A lysine projecting from a strand of the target, ringed by polar side chains of the binder, marks the site examined here. The target is a carboxypeptidase from Actinomycetes, possibly a single domain of it, and the binder is a nanobody of 115 residues. All structures are computed, and every effect on binding is a judgement drawn from the modelled interface, with nothing measured.

Target sequence: MATQTYTVNAWTPKGFYQPIDMGGVLNTVKAGSTVPAKFELFAGATELTDTSVVSMGVRPIQCSLLAVQDSIDITATGNTSLRYDSTGGQYIYNWKTPNMPGSCFQLTMTAADGSHIDANFKLK

Starting nanobody: QVQLQESGGGLVQAGGSLRLSCAASGSIGSDDVLTWYRQAPGKQREWVATMFDASHISYASSVEGRFTLSRDNAKNTVYLQMNSLKPEDTAVYYCNLDTESDSYWGQGTQVTVSS

Backbone model:
């Protein structure tokens, strides 16, 4: 049997771009407002643009612990606002946040190779 | 469908001020997000400021305190007031409008800050 020594994650996501802060911090946004989540995805030097290889998901989290609140995940909301913006050279997902002031959520982009990026939000 | 036109760029000495305008050809909705970016030659596009809505504006740390976003809904225009300009603010400035279904970009306006 041939040895598979490469990682499962063959692609490199980049983002979410500013104004979204990465690195585990809470991004405070007004409840009900729209957050434009922007990112790129690379297979080596080749930028991917196909929306079918990307899945967006939103999950509730505890604000004080920044942990997923419930293992029963809210499945991806669909890709209706996910698109590749060829002029800006990036994917964009416009996340219409729920009108739930005080609640915290994690937005996740998952690529078909299993790679992902996450950002945390507190609605005010 | 929406066209964006930046204006207000030019040559200014360090310490000076400019006001950039981003005029939209149609109404800017309350859920639409407007962002200013800038790009200097040979550098990557840099985020400057985002207006998520009239009550929520975020600025890059390099411009906070010096740049101010404002919006005139009657004119479908967003302004970037740039004060205390520095040579490192020299770039082409682009406005970007993100709606629920589309992303629109202006063609850019040159800002040059001489030392």
């Amino acid at each position: 049997m041939a040895t598979q020594t490469y990682t499962v994650n063959a692609w490199t996501p980049k983002g979410f771009y500013q104004p979204i802060d990465m690195g585990g911090v809470l991004n405070t946004v007004k409840a009900g407002s729209t957050v434009p989540a922007k990112f790129e995805l690379f297979a080596g030097a080749t930028e991917l643009t196909d929306t079918s290889v990307v899945s967006m998901g939103v999950r509730p989290i505890q604000c004080s612990l920044l942990a997923v609140q419930d293992s029963i995940d809210i499945t991806a909301t669909g890709n209706t606002s996910l698109r590749y913006d060829s002029t800006g050279g990036q994917y964009i997902y416009n996340w219409k946040t729920p009108n739930m002031p005080g609640s915290c959520f994690q937005l996740t982009m998952t690529a078909a190779d299993g790679s992902h990026i996450d950002a945390n939000f507190k609605l005010k | 469908q929406v066209q964006l036109q930046e204006s207000g760029g030019g040559l200014v000495q360090a310490g000076g001020s400019l006001r950039l305008s981003c005029a939209a050809s149609g109404s800017i909705g309350s859920d639409d997000v407007l962002t200013w970016y800038r790009q200097a030659p040979g550098k990557q596009r840099e985020w400057v400021a985002t207006m998520f809505d009239a009550s929520h504006i975020s600025y890059a740390s390099s411009v906070e305190g010096r740049f101010t976003l404002s919006r005139d809904n009657a004119k479908n225009t967003v302004y970037l007031q740039m004060n205390s300009l520095k040579p490192e603010d020299t770039a082409v400035y682009y406005c970007n409008l993100d709606t629920e279904s589309d992303s629109y970009w202006g063609q850019g306006t040159q800002v040059t800050v001489s030392s």

Numbering is sequential along each chain and follows no antibody scheme. The lysine is target K38, which forms a salt bridge with binder D98 and hydrogen bonds with binder Y37 and N96. CDR3 runs along target R83, D85, I92 and N94, while CDR1 and CDR2 cover target P19, P36 and K96. Every swap is made in the binder, and each trial is compared with the template, the best design so far.

Trial 1 combines F52M and T99W. Binder F52, in CDR2, rests on target P19 and P36, and the backbone of T99, in CDR3, hydrogen-bonds to target R83 and N94. The pair is predicted to weaken binding. The methionine keeps P19 but exchanges P36 for target V29 and V35. The tryptophan only grazes N94, which now bonds to the backbone of binder E100. The bulky indole may push CDR3 out of register, although either swap could contribute.

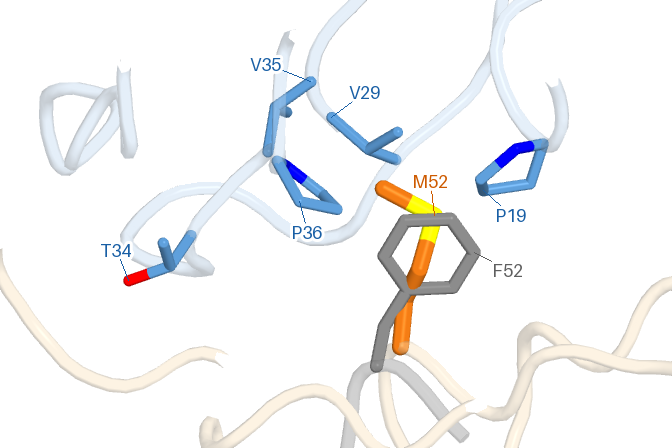
F52M near target P19, V29, V35 and P36, with the old side chain gray, the new one orange and target residues blue. Only one of the repeated predictions is pictured each time, with dashes for its possible hydrogen bonds; the text goes by what most predictions agree on, which may be fewer bonds.

Trial 2 again replaces T99, whose backbone bonds to target R83 and N94, with tryptophan (T99W), and adds S103D at a CDR3 serine lying against target D85. The result is a large predicted loss, and the variant cannot be placed reliably. An aspartate at 103 would face another carboxylate, so repulsion may add to any cost of the tryptophan.

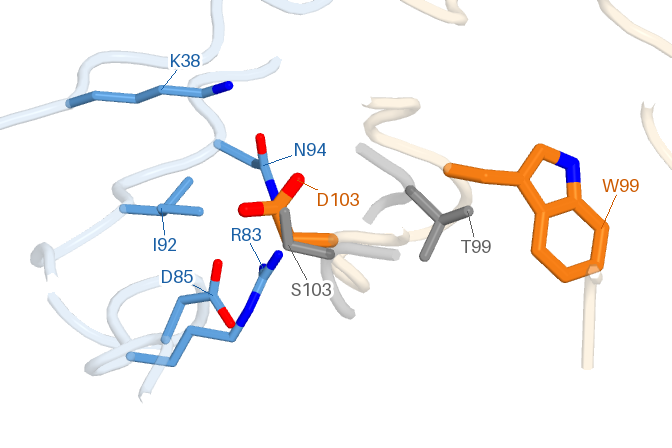
T99W and S103D with target R83, D85, I92 and N94.

Trial 3 makes S55P and S58Y in CDR2, where the serines lightly touch target K30 and P19, respectively. Predicted binding is sharply reduced. The tyrosine lies on P19 and hydrogen-bonds to the backbone of target T28, and binder H56 reaches target K124, but the proline holds no stable contact. The added contacts do not explain the loss. Proline may restrict the CDR2 turn unfavourably.

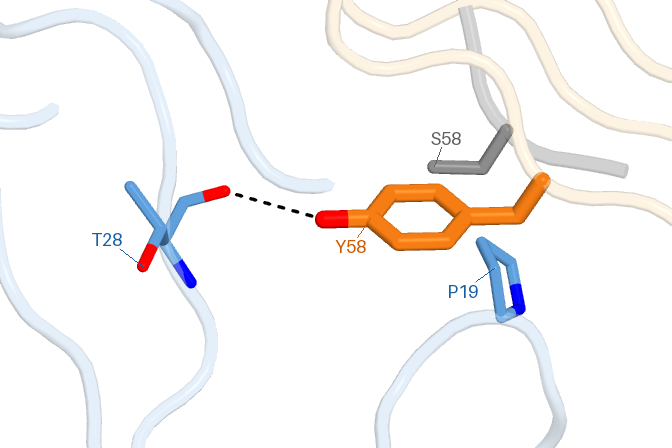
S58Y with target P19 and T28.

In trial 4, T50Y and F52W replace CDR2 residues that both sit on target P19, with F52 also covering target P36. Together they are predicted to be strongly deleterious, and no dependable binding mode emerges. Enlarging both neighbours probably overfills the space above P19.

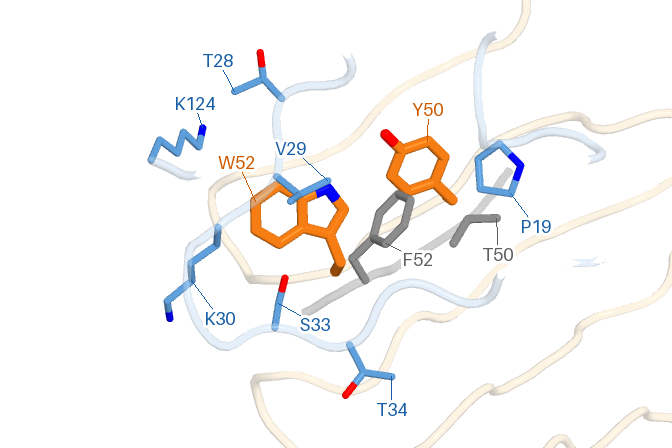
T50Y and F52W with target P19, T28, V29 and K30.

Trial 5 pairs D31N with E100M. Binder D31, in CDR1, forms a salt bridge with target K96, while E100, in CDR3, brushes target S81, R83 and N94. A large predicted loss follows, with the nanobody's position left uncertain. Asparagine keeps the shape of aspartate without its charge, so the missing salt bridge is a plausible cause. The methionine's share is unknown.

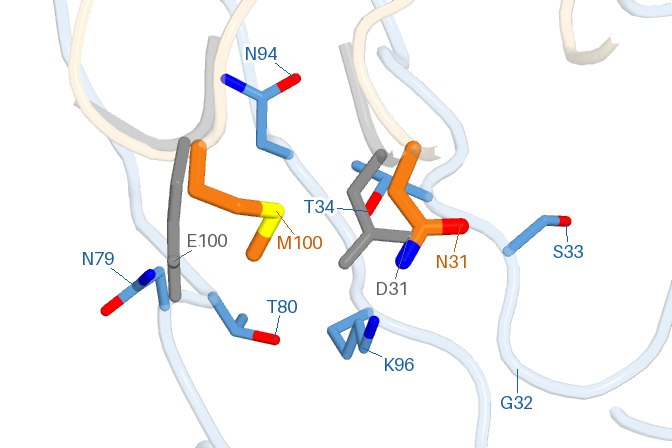
D31N and E100M with target S33, T34, N94 and K96.

Trial 6 tests T99V and S103K, at the threonine whose backbone bonds to target R83 and N94 and the serine next to target D85. The swaps are predicted to weaken binding greatly and yield no reliable complex. Lysine could in principle pair with D85, but it is long and would also approach the positive R83. Valine, meanwhile, removes a hydroxyl from a polar stretch of the interface.

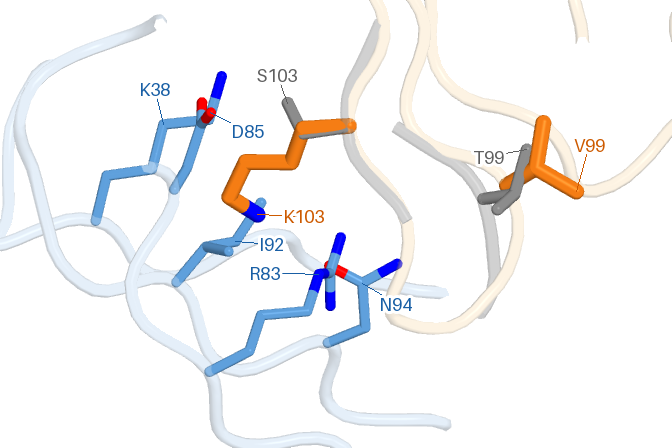
T99V and S103K overlaid on the template's pose, with target R83, D85, I92 and N94.

Trial 7 introduces D31Y and S101Y. Binder D31 is the partner of target K96, and S101, in CDR3, has only marginal contact with target R83. Predicted binding is reduced. Y31 settles on target G32 and S33, the backbone of Y101 bonds to R83, and binder D102 gains a salt bridge to the same arginine. These additions apparently fail to replace the charge pair with K96.

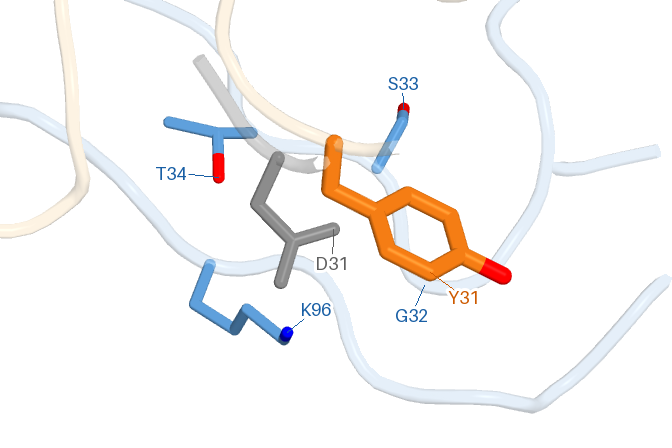
D31Y with target G32, S33, T34 and K96.

Trial 8 consists of H56V and D102H. Binder H56, in CDR2, hydrogen-bonds to the backbone of target T28 and leans on V29, while the backbone of D102, in CDR3, bonds to target R83. This gives a predicted loss. The valine touches target K124 instead, binder D53 comes against target K30, and H102 preserves the backbone bond. A purely nonpolar residue may suit position 56 poorly, or the missing negative charge near R83 may matter.

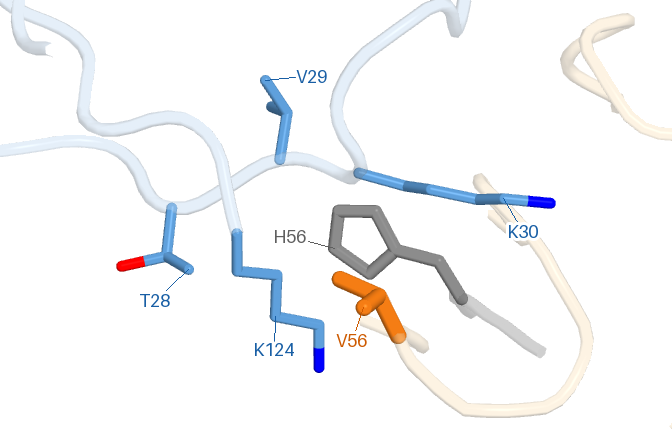
H56V with target T28, V29, K30 and K124.

Trial 9 applies D31Q and E100H to the aspartate paired with target K96 and the glutamate that skims target S81, R83 and N94. The combination is predicted to be deleterious. The new residues make backbone hydrogen bonds, Q31 to target T34 and H100 to R83, but the K96 salt bridge is gone. Every replacement of D31 accompanies a predicted loss, which suggests that its charge is useful, though none is tested alone.

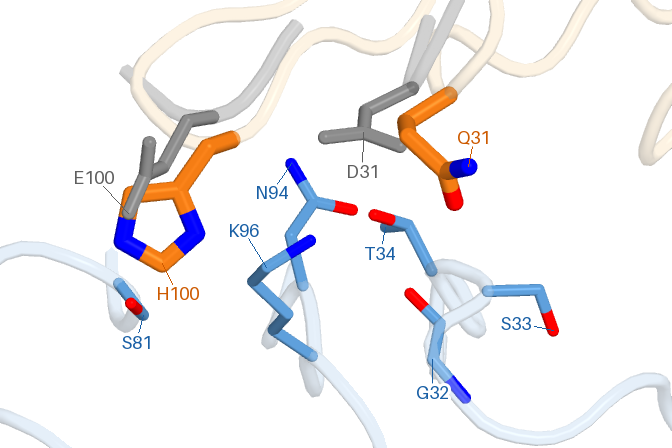
D31Q and E100H with target T34, S81, N94 and K96.

Trial 10 joins V33L, at a CDR1 valine resting on target P36, with E100Y, at the glutamate loosely associated with target S81, R83 and N94. Predicted binding is much reduced, and the modelling does not settle on a pose. Both side chains grow, so crowding at P36 or along CDR3 is possible, but there are no trustworthy contacts to check.

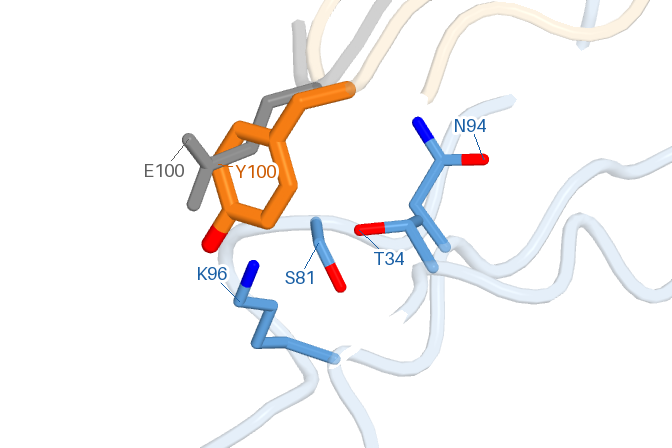
E100Y with target T34, S81, N94 and K96.

Trial 11 makes D53S and D98N. Binder D53, in CDR2, lies at the edge of contact with target K30 and S33. D98, in CDR3, forms the salt bridge to target K38 and sits against P36 and I92. The predicted loss is large, with no credible placement of the binder. Both swaps remove negative charge near a lysine, and D98N is the likelier cause because it gives up a central ion pair.

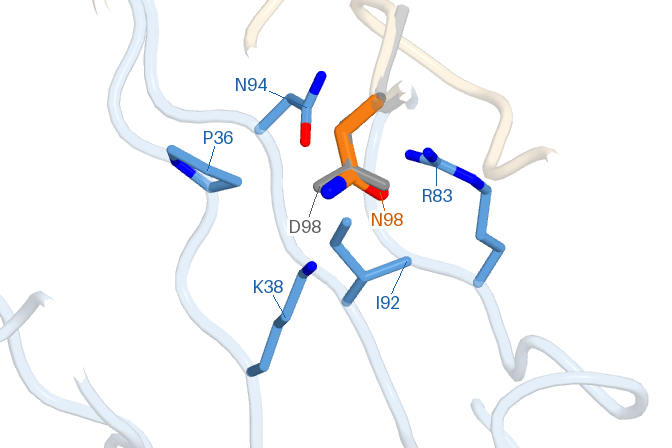
D98N overlaid on the template's pose, with target P36, K38 and I92.

In trial 12, S58M and S101G replace serines that just reach target P19 and R83, respectively. The two are predicted to weaken binding. The methionine makes fuller contact with P19, and the glycine remains on the fringe of R83. The contacts offer no clear explanation, though glycine may make CDR3 more flexible and costlier to order.

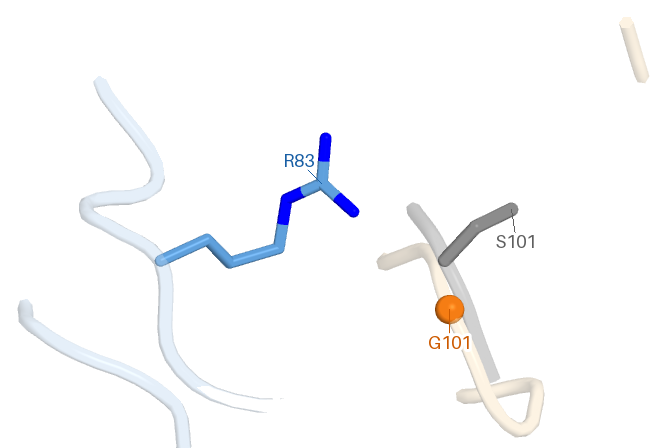
S101G with target R83.

Trial 13 combines D98S and D102E, changing the partner of target K38 and a residue whose backbone bonds to target R83. They are predicted to be highly deleterious, and the arrangement of the complex is unresolved. Glutamate retains the charge at 102, although with a longer reach, whereas serine cannot form the K38 salt bridge. Suspicion again falls mainly on position 98.

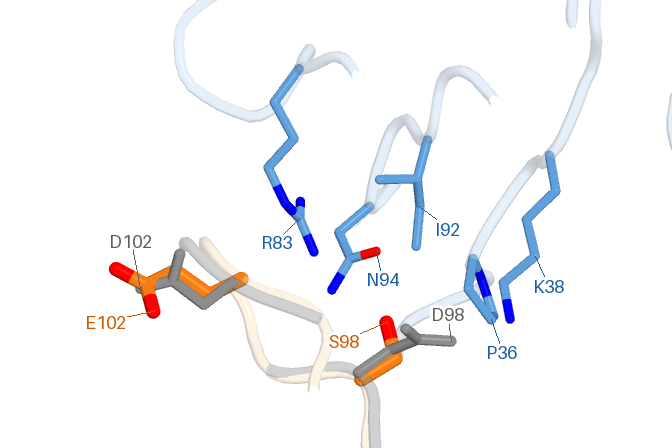
D98S and D102E overlaid on the template's pose, with target P36, K38, R83 and I92.

Trial 14 tests D102Q and S103W at adjacent CDR3 residues that meet target R83, through the backbone, and target D85. The outcome is a large predicted loss without a dependable pose. Tryptophan is probably too big for the space beside D85, though an effect of the glutamine cannot be excluded.

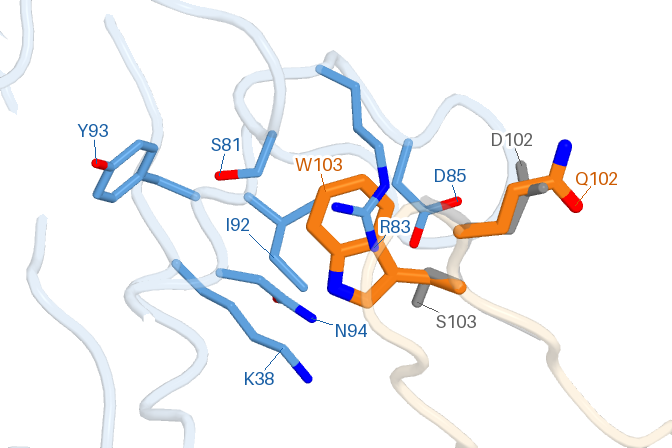
D102Q and S103W overlaid on the template's pose, with target R83, D85 and I92.

Trial 15 makes D98F and E100D. Binder D98 contacts target K38, P36 and I92, and E100 lightly touches target S81, R83 and N94. Predicted binding is severely reduced, and no pose is convincing. A phenyl ring might suit P36 and I92, but it would leave K38 without its counter-charge. Amide, hydroxyl and aromatic replacements of D98 all coincide with this outcome, each alongside a different second swap.

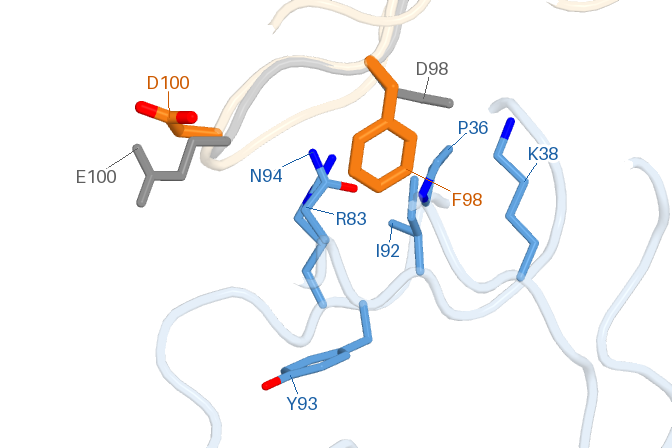
D98F and E100D overlaid on the template's pose, with target P36, K38, R83 and I92.

Trial 16 pairs E100P with S103T, at the glutamate grazing target S81, R83 and N94 and the serine against target D85. The result is a predicted gain, and this variant becomes the template. The backbone carbonyl of P100 accepts a hydrogen bond from R83, while T103 bonds to R83 and touches both D85 and target I92. Histidine at 100 also makes a backbone bond to R83, so that bond alone is unlikely to be the explanation. Proline may additionally hold CDR3 in a suitable shape, and threonine keeps a small hydroxyl side chain at 103.

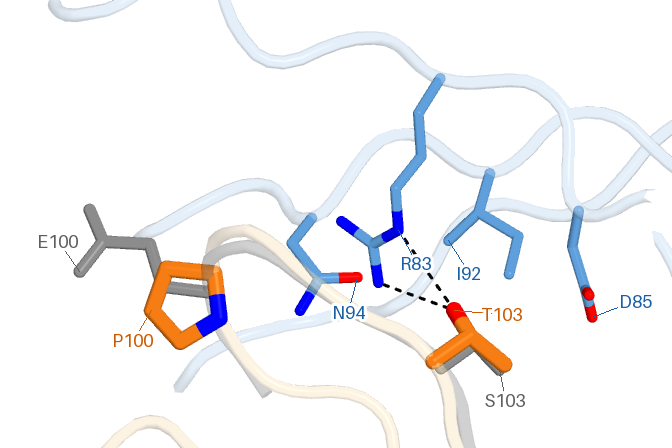
E100P and S103T with target R83, D85, I92 and N94.

Trial 17 introduces F52N and D102N into the new template. Binder F52 covers target P19 and P36, and the backbone of D102 bonds to target R83. Predicted binding is essentially unchanged, and the swaps are not carried forward. N52 trades the proline contacts for a hydrogen bond to the backbone of target T34, and N102 keeps the R83 bond. Binder D98 gains contact with target I92 and a backbone bond to N94. Neither the ring at 52 nor the charge at 102 appears essential in this setting, although opposing effects could cancel.

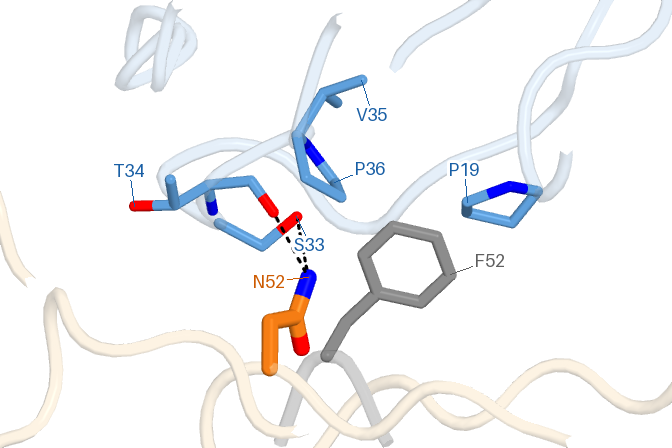
F52N with target P19, T34, V35 and P36.

Trial 18 makes H56S and T103S. In the template, H56 rests on target V29, and T103 bonds to target R83 while touching D85 and I92. The pair is predicted to strengthen binding and is adopted as the template. S56 makes only faint contact with target K30, and the restored S103 keeps the R83 bond and the D85 contact. Binder D98 now lies against I92 and bonds through its backbone to target N94, despite coming close to the like charge of D85. The smaller polar side chains may let both loops seat more closely, but their contributions cannot be separated.

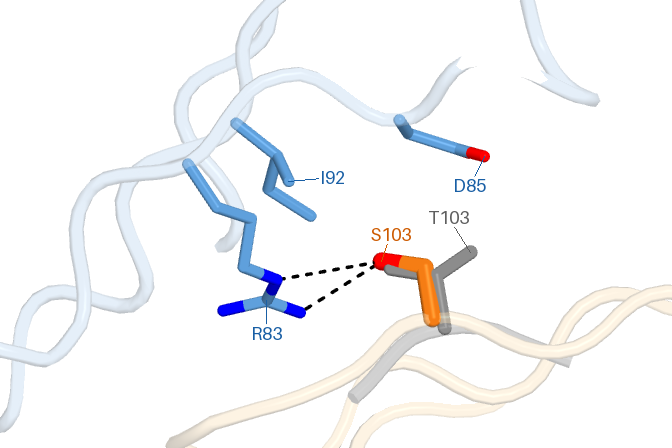
T103S with target R83, D85 and I92.

Trial 19 applies S55Q and T99I. In this template, S55 hydrogen-bonds to target K30, and the backbone of T99 bonds to target R83 and N94. Predicted binding is reduced, so the template stands. The glutamine finds no lasting contact. I99 retains the backbone bonds, but binder D98 loses its own bond to N94 as it moves away from D85. The lost K30 bond and a small shift in CDR3 are both plausible causes.

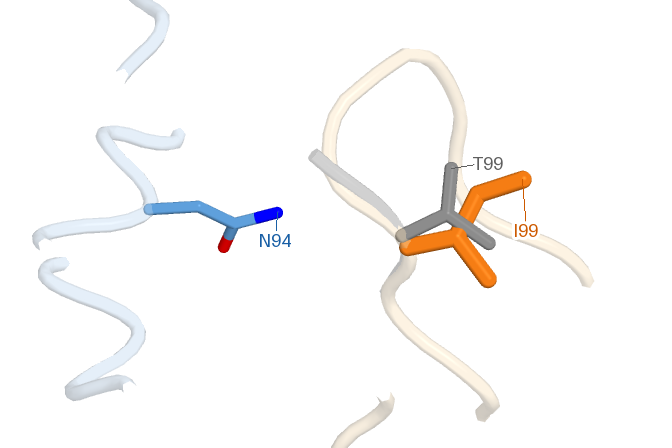
T99I with target N94.

The best design overall is that of trial 18. It differs from the starting nanobody only by H56S and E100P, since position 103 returns to serine. It shows a large predicted gain over the start, and its interface is modelled with confidence.

Final nanobody: QVQLQESGGGLVQAGGSLRLSCAASGSIGSDDVLTWYRQAPGKQREWVATMFDASSISYASSVEGRFTLSRDNAKNTVYLQMNSLKPEDTAVYYCNLDTPSDSYWGQGTQVTVSS

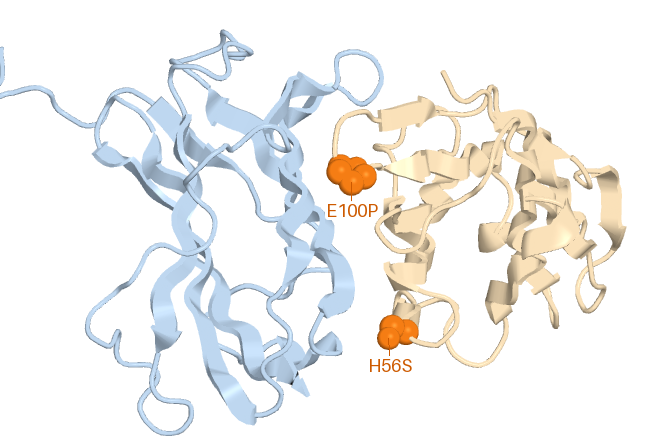
The final complex, with the target pale blue, the binder pale orange and the side chains that differ from the start shown as orange spheres.

Because all swaps are made in pairs, the preferences of individual positions are inferences. The predictions favor a binder that answers the target's lysines with aspartates: D98 for target K38, supported by binder Y37 and N96, and D31 for target K96. They also favor a CDR3 whose backbone bonds to target R83 and N94, with threonine at 99, proline at 100 and a small hydroxyl residue at 103 beside target D85. At 102 the contact is through the backbone, and asparagine appears tolerable in place of aspartate.

Target P19 and P36 provide the main nonpolar surface, covered by binder V33, W47, T50 and F52, with some latitude for asparagine at 52. Near target K30, the predictions favor serines at binder positions 55 and 56. Framework R45 and W105, never varied, complete the interface at target D85, T87 and G88. The changes to avoid are removing the charge at 98 or 31, placing charged or bulky residues at 103, making 99 hydrophobic, and enlarging the side chains around P19 and P36. Extra contacts at the rim do not by themselves improve predicted binding.